The binder covered a largely helical surface of large ribosomal subunit protein uL29 from Flavobacteriales bacterium, where a patch of leucine and methionine side chains lay beside arginines, glutamates and small polar residues.

Target sequence: MKPAVIREMTLEEVQDALMNERESLDKMRVQHAISPLENPLVLKEKKKDVARLLTELRSREEAQTEETVQEPAQQPAES

Starting antibody Fv: VH: EVKLHQSGAELVNPGASVKISCKAPGYSFLKTAMEWVKQRPGHGLEWIGEIYPKINISNYNEKFKDKATFTADTSSNTAYMQLSSLTSDDSAVYYCAKNNLKYWGQGTTVTVSS VL: DIELTQSPSSMYASLGERVTITCKASQDIGEYLNWFQQKPGKSPKTLIYHADKLMDGVPSRFSGSGSGQDYSLIISSLEFEDMGIYYCLQSASALMTFGGGTKLELK

The predicted pose of the binder on its target:
Amino acid sequence: MKPAVIREMTLEEVQDALMNERESLDKMRVQHAISPLENPLVLKEKKKDVARLLTELRSREEAQTEETVQEPAQQPAES
Amino acid sequence: EVKLHQSGAELVNPGASVKISCKAPGYSFLKTAMEWVKQRPGHGLEWIGEIYPKINISNYNEKFKDKATFTADTSSNTAYMQLSSLTSDDSAVYYCAKNNLKYWGQGTTVTVSS
Amino acid sequence: DIELTQSPSSMYASLGERVTITCKASQDIGEYLNWFQQKPGKSPKTLIYHADKLMDGVPSRFSGSGSGQDYSLIISSLEFEDMGIYYCLQSASALMTFGGGTKLELK
């Protein structure tokens, strides 16, 4: 999944994608431990997608709380 | 300001486990990841990893994936790091931090007896 | 992994002197760089985030600059309370990494 596609997602879409990709990765790691995957590059590519989603999530959190810190009496709603 | 409060110092035996807590303000706890950092005397700072409490996703530095485990309790706005199979190399000050390390806890000293 | 190289590793400076500490990244980090000060026995304190943004309560003598791979922390006029170790951090990748630190001591 390309970083440009991820940047066009909403915060909720990034969060949902990260949860889904992490669950898929966890299932693949268990299967690989029981019976090694025929093509281990699939596991490596999945790890990269999780890392890209995490990087995007971190960037959005920085921008969001930067705005919130200046108004402590009210908290902006997420997504 | 996001004020983080960590649990107190720990003196532990080799091979044991320890669990460090970090409490954040309720308005902040779910909004950003909780980061964890290690500092040994005479060494710099090492990022251990992070947990996103809202979605319960953890991301570990590969160096620490078999050493550290993160959990979070949203009802108490408290994150935890458990360190397992302790050795002398694990003796350090451990920090929690939030919002890409803009806000730091006071540190928790872990001393593993030799 | 993104490596951060701080320069110098240590230095002596006089009160009132302008101090510049540099942090060079092994690749473009898009201004996702923080600067921290750590005094003996204390937790790190963030001075600068996003390369050039000053944290609330940090004296205006501190400033940050840079882009791409090259970043600087500047203290315009050194004060006694500025002694300590300064670190940079990048958050541009999933694996956050710190610079090796710069120890600042009074001449």

Numbering runs sequentially along each chain. All structures and changes in binding were predicted by computation, and none was confirmed by measurement.

In the starting model, heavy-chain Y52, I55, I57 and N59 of CDR-H2 covered target M19, R22, L54 and L57. Target R58 formed a salt bridge with heavy-chain E50 and hydrogen bonds with the CDR-L3 backbone, while CDR-H1 met target E61. Each step mutated the best design so far, the incumbent, and was compared with it.

In step 1, heavy-chain Y52Q/light-chain A92K left predicted binding about unchanged. The glutamine traded the tyrosine's packing on target L54 and L57 for a hydrogen bond to target E61, and the lysine's backbone bonded to target T55. New polar contacts may have offset the lost hydrophobic cover. The starting design remained the incumbent.

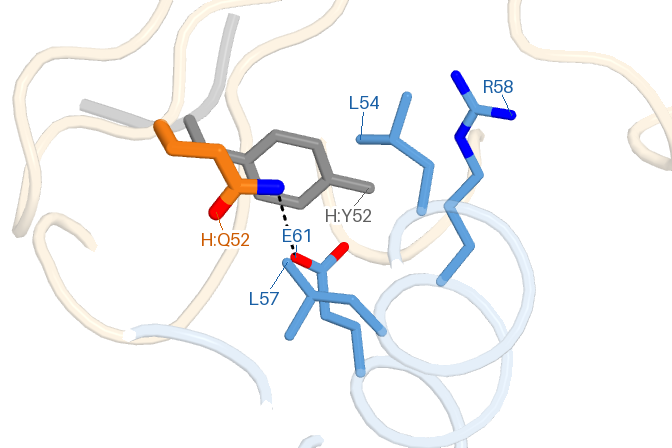
Heavy-chain Y52Q is shown with the old side chain gray, the new one orange, and target L54, L57, R58 and E61 blue. Throughout, dashed lines are the polar contacts of just the one model drawn; the text follows the consensus of the predictions, so the two can differ.

Against the incumbent, the heavy-chain T32E/light-chain A94I variant of step 2 lost on predicted affinity. The threonine had rested on target E61, and the alanine had touched target A51 while its backbone bonded to target R58. The variant could not be placed reliably, so repulsion between glutamates and crowding by isoleucine were only possible explanations.

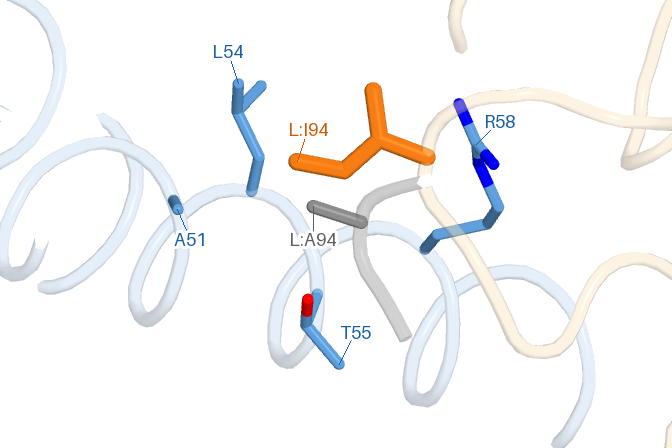
Light-chain A94I is shown with target A51, L54, T55 and R58.

When step 3 introduced heavy-chain L30N/I55T, modelled binding was weakened. Heavy-chain L30 had made no lasting contact, whereas I55 had leaned on target M19. A smaller, polar threonine would plausibly cover methionine less well, although the variant gave no dependable structure to check.

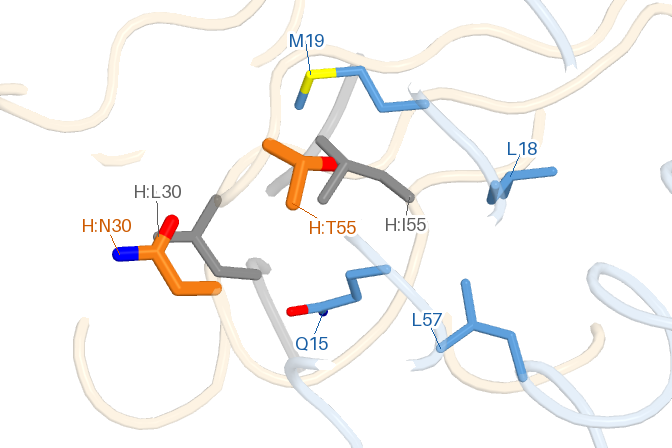
Heavy-chain L30N/I55T appears with target Q15, L18, M19 and L57.

In step 4, heavy-chain N99R/light-chain M96S was predicted to weaken binding. The asparagine in CDR-H3 had hydrogen-bonded to target T65, and the methionine in CDR-L3 had lain against target R58. The new arrangement was uncertain, but serine may have been too short to support that target residue, or the incoming arginine too large to fit.

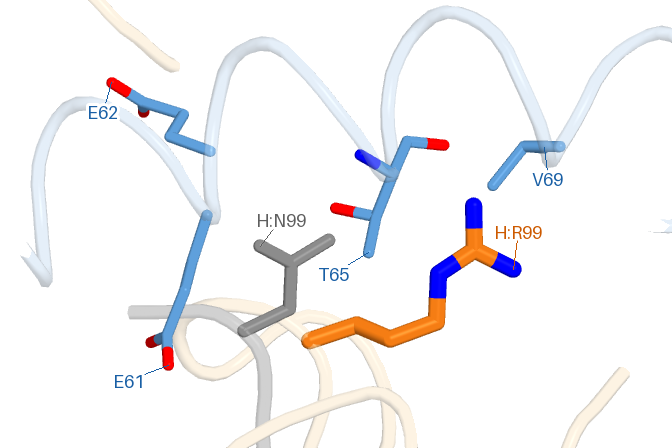
Heavy-chain N99R is overlaid on the earlier design's pose, with target E61, E62, T65 and V69.

The heavy-chain A33R/N100D variant of step 5 fell behind the incumbent on computed affinity. The alanine's backbone had bonded to target E61, and the asparagine had touched target R58. Both new charges looked complementary to those partners, yet no trustworthy pose emerged. Opposite charges help only if the side chains have room to pair.

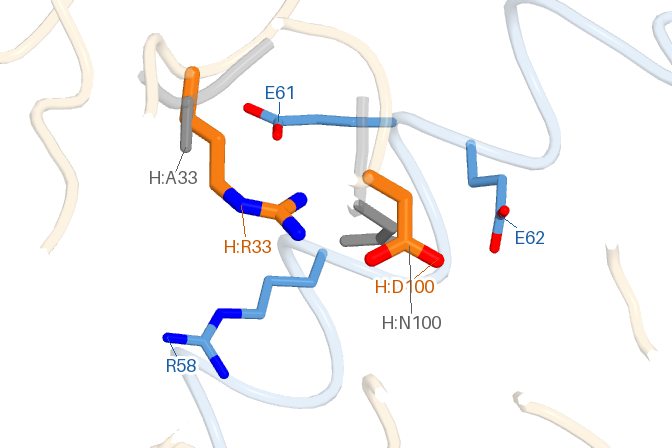
Heavy-chain A33R/N100D is drawn with target R58, E61 and E62.

With heavy-chain I57V/light-chain S93A introduced in step 6, predicted binding stayed essentially the same. Valine still reached target M19 and R22, and alanine kept the bond to target R58, which ran through the backbone and needed no serine hydroxyl. Heavy-chain K54 gained a hydrogen bond to target Q15 as heavy-chain S58 lost its own to target R22. Neither mutation was kept.

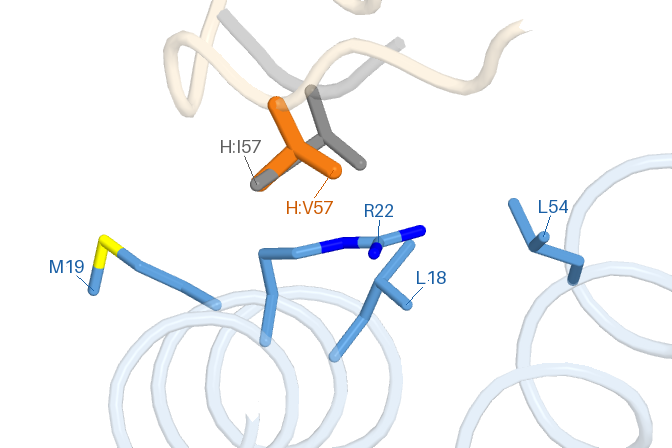
Heavy-chain I57V is shown with target L18, M19, R22 and L54.

In step 7, heavy-chain T32H/S58Q strengthened predicted binding. Histidine preserved the packing on target E61 and added a hydrogen bond to its backbone, while glutamine made the same backbone bond to target R22 as serine had. Heavy-chain K31, N99 and Y27 picked up target Q64, E66 and E67, respectively. A closer fit of CDR-H1 was a plausible cause, though the mutations were not separated. Both were carried forward.

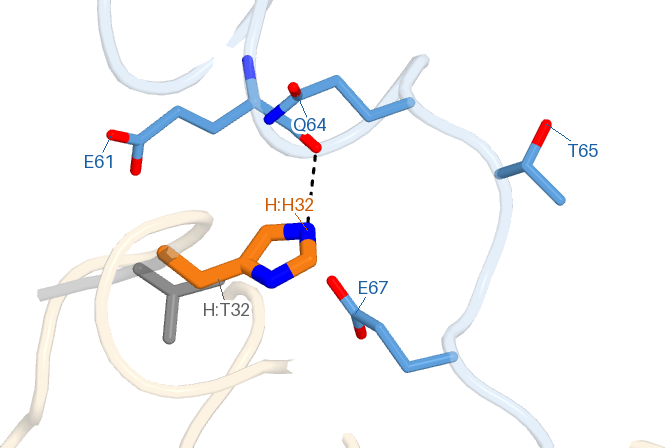
Heavy-chain T32H appears with target E61, Q64, T65 and E67.

Against this new incumbent, heavy-chain Y52F/light-chain A92G won on predicted affinity in step 8. Without its hydroxyl, the ring kept target L54, L57 and E61 and also reached R58. Glycine only grazed target T55, like alanine before it, but the backbone of light-chain A94 gained a bond to that threonine. A better seated ring or a more pliable CDR-L3 may have outweighed contacts lost at target E66 and E67. This variant became the incumbent.

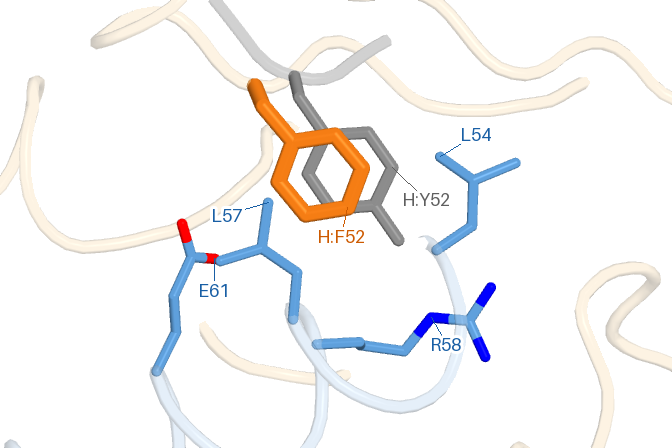
Heavy-chain Y52F is drawn with target L54, L57, R58 and E61.

When step 9 introduced light-chain Y49H/S93P, modelled binding was greatly weakened. The framework tyrosine had only brushed target E62, but the serine's backbone had bonded to target R58, and neither replacement held a contact. Light-chain S91 also lost its bond to that arginine. Since alanine had been tolerated at light-chain position 93, proline's restricted backbone may have distorted the loop.

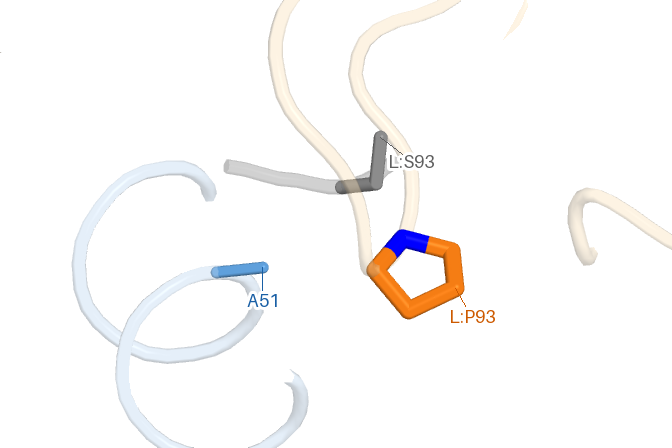
Light-chain S93P is shown with target A51, the old binder overlaid on the new pose.

In step 10, heavy-chain F52Y/Q58S sharply weakened predicted binding. These reversions kept the backbone bond to target R22, but the ring left target R58. Heavy-chain N100 and K102 also stopped packing against target E62, and the lysine's salt bridge to it broke. At least one of heavy-chain F52 and Q58 therefore seemed to matter, perhaps by influencing how CDR-H3 met the helix.

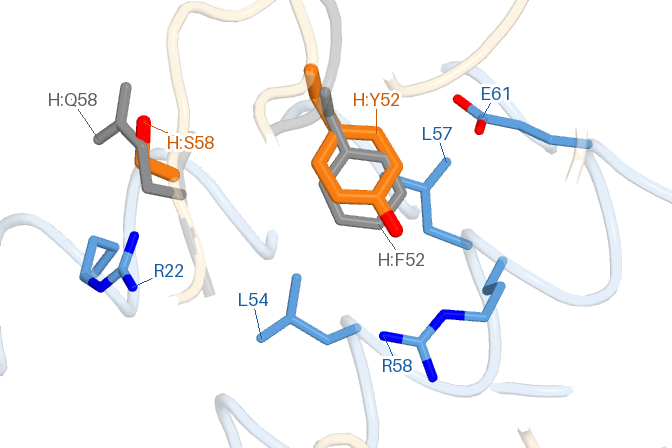
Heavy-chain F52Y/Q58S appears with target R22, L54, L57, R58 and E61.

The heavy-chain N99H/K102V variant of step 11 lost heavily to the incumbent on computed affinity. Histidine turned a glancing contact with target T65 into packing and a hydrogen bond. Valine, however, could not replace the lysine's salt bridge to target E62, and heavy-chain N100 also let go of that glutamate. Those losses probably exceeded the gain.

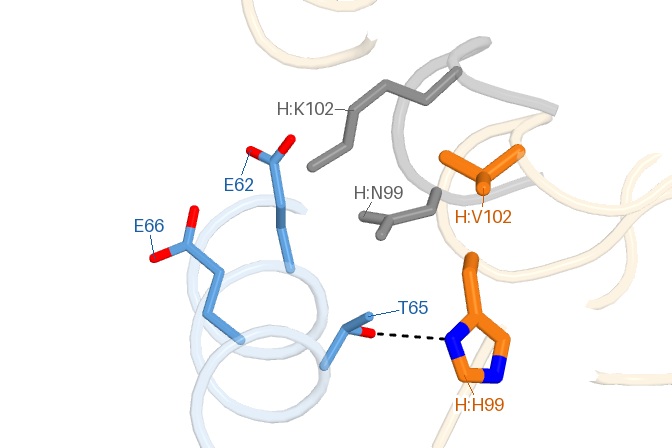
Heavy-chain N99H/K102V is drawn with target E62, T65 and E66.

Once heavy-chain H32N/N59Y was introduced in step 12, predicted binding was weaker. Asparagine retained the hydrogen bond to target T65 but lacked histidine's packing there and its bond to the backbone of target E61. Tyrosine simply took over the contact with target L54, and light-chain S91 lost its bond to target R58. Either mutation could have been responsible.

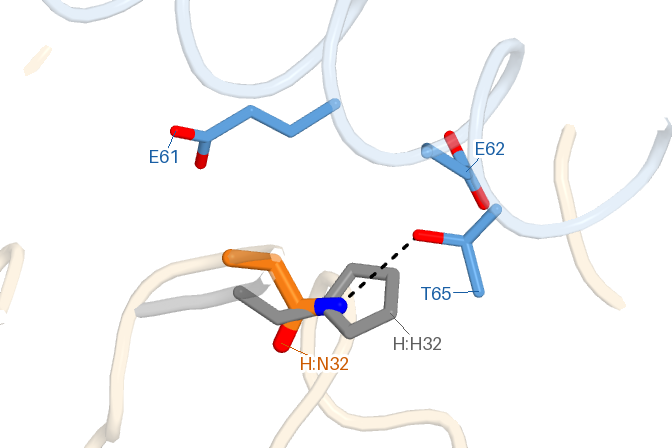
Heavy-chain H32N is shown with target E61, E62 and T65.

In step 13, heavy-chain H32R/N59L was predicted to weaken binding severely. The histidine had spanned target E61 and T65, and the asparagine had met target L54. A long, flexible arginine might not reproduce the compact ring's geometry, but the modelled complex was too uncertain to show a cause.

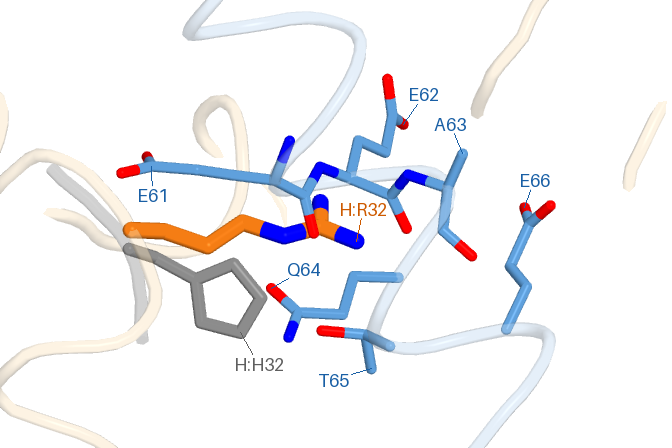
Heavy-chain H32R is overlaid on the earlier design's pose, with target E61 through E66.

Against the incumbent, heavy-chain Q58W/N59W lost by a wide margin on predicted affinity in step 14. The backbone bond to target R22 survived, and heavy-chain W59 extended the packing from target L54 to L25 and V50. Light-chain S91 again lost its bond to target R58, but the contacts did not readily explain so large a drop.

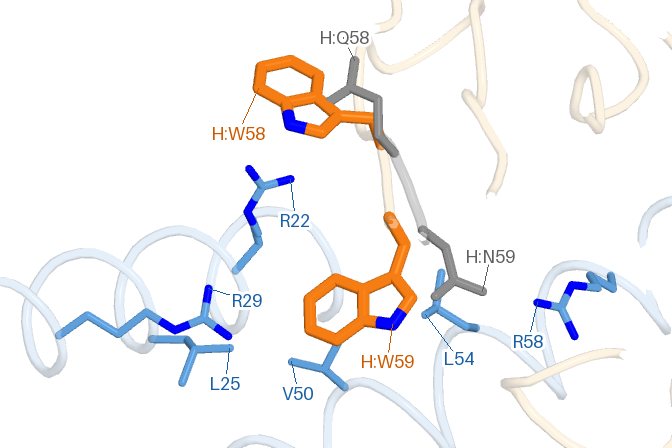
Heavy-chain Q58W/N59W appears with target R22, L25, R29, V50, L54 and R58.

When step 15 introduced heavy-chain A33G/I57V, computed binding was weakened. Glycine kept the backbone bond to target E61, while valine held target L18 and M19 but no longer reached R22. Heavy-chain N100 and K102 lost their polar bonds to target E62. The same valine had been tolerated in step 6, so glycine's flexibility or the changed background may have made the difference.

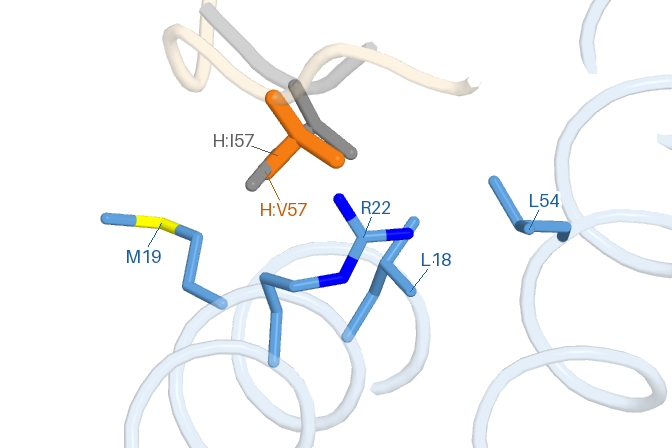
Heavy-chain I57V is drawn with target L18, M19, R22 and L54.

In step 16, heavy-chain N59Y/N100S reduced predicted binding. Tyrosine again touched only target L54. Serine, shorter than asparagine, gave up the hydrogen bond and packing at target E62, a plausible cost. As in the earlier variants with an aromatic residue at heavy-chain position 59, light-chain S91 released target R58.

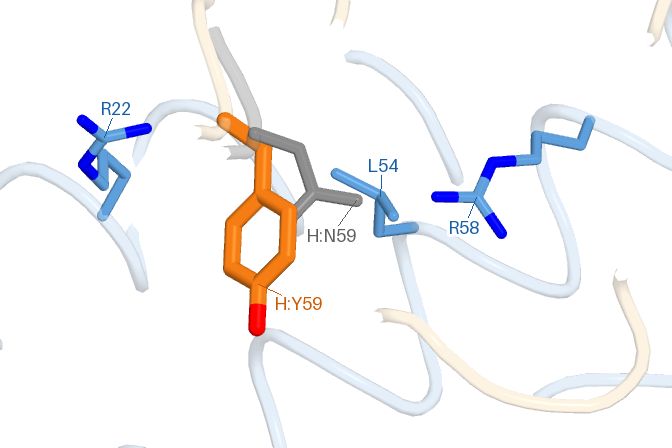
Heavy-chain N59Y is shown with target R22, L54 and R58.

The heavy-chain Y27V/light-chain Y32K variant of step 17 beat the incumbent on predicted affinity. Heavy-chain position 27 had no stable contact before or after. In CDR-L1, lysine gave up tyrosine's hydrogen bond and packing at target S59 and only skimmed target T55 and S59, while light-chain H50 gained both kinds of contact with target E62. Removing the ring may have let CDR-L2 approach, and a positive charge may have suited this acidic stretch. Both mutations were kept, their separate effects unknown.

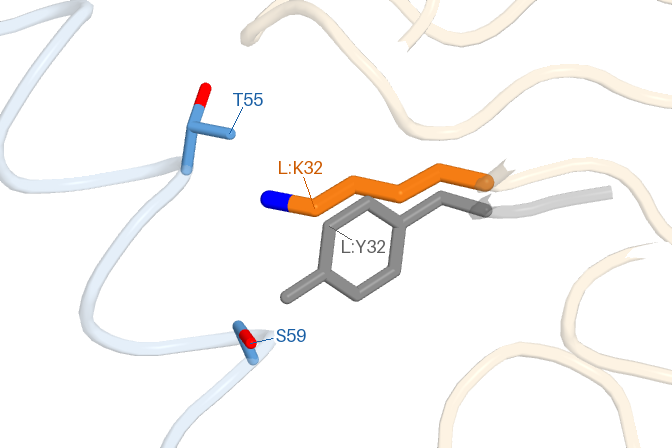
Light-chain Y32K appears with target T55 and S59.

With heavy-chain E50D/K102N introduced in step 18, modelled binding was far weaker. Aspartate still formed the salt bridge to target R58, but light-chain S91 and S93 lost their backbone bonds to it, perhaps because the shorter acid drew the arginine aside. Neutral asparagine also gave up the lysine's packing and salt bridge at target E62, so both charged sites were disturbed.

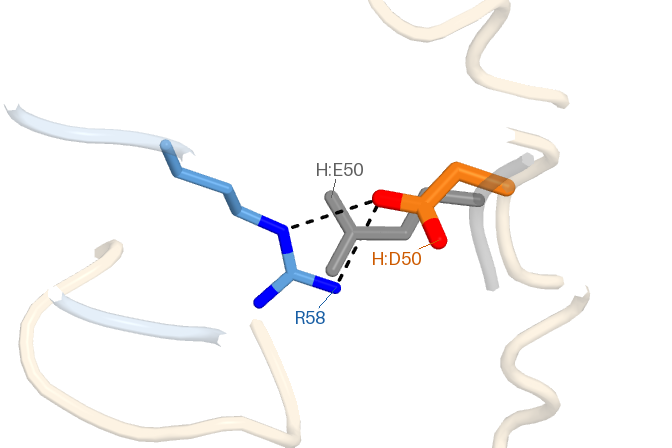
Heavy-chain E50D is drawn with target R58.

The best design was the incumbent from step 17, carrying heavy-chain Y27V/T32H/Y52F/S58Q and light-chain Y32K/A92G. It was predicted to bind far better than the start, and its interface was modelled with confidence.

Final sequence: VH: EVKLHQSGAELVNPGASVKISCKAPGVSFLKHAMEWVKQRPGHGLEWIGEIFPKINIQNYNEKFKDKATFTADTSSNTAYMQLSSLTSDDSAVYYCAKNNLKYWGQGTTVTVSS VL: DIELTQSPSSMYASLGERVTITCKASQDIGEKLNWFQQKPGKSPKTLIYHADKLMDGVPSRFSGSGSGQDYSLIISSLEFEDMGIYYCLQSGSALMTFGGGTKLELK

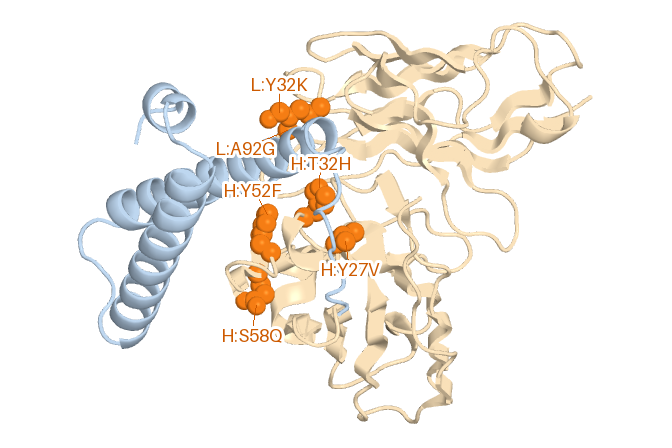
The whole final complex is shown with the target pale blue, the binder pale orange, and side chains that differ from the start as orange spheres.

The predictions favored a binder that surrounded target R58 and E62. The arginine took a salt bridge from heavy-chain E50, packing from light-chain M96, and backbone bonds from light-chain S91, S93 and A94, small residues around a glycine. The glutamate was held by an amide at heavy-chain N100, a positive charge at heavy-chain K102 and a polar ring at light-chain H50. Beside them, the preferred design used heavy-chain H32 to bridge target E61 and T65, the nonpolar ring of heavy-chain F52 over target L54 and L57, and aliphatic heavy-chain I55 and I57 around target M19. The backbones of heavy-chain A33 and Q58 bonded to target E61 and R22.

Because mutations came in pairs, each warning was an inference. The predictions argued against replacing heavy-chain N100 or K102, shortening heavy-chain E50, putting a long charged side chain at heavy-chain position 32 or a bulky hydrophobic one at 59, and placing proline at light-chain position 93. Extra contacts at the rim were generally a poor exchange for a looser hold on target R58 or E62.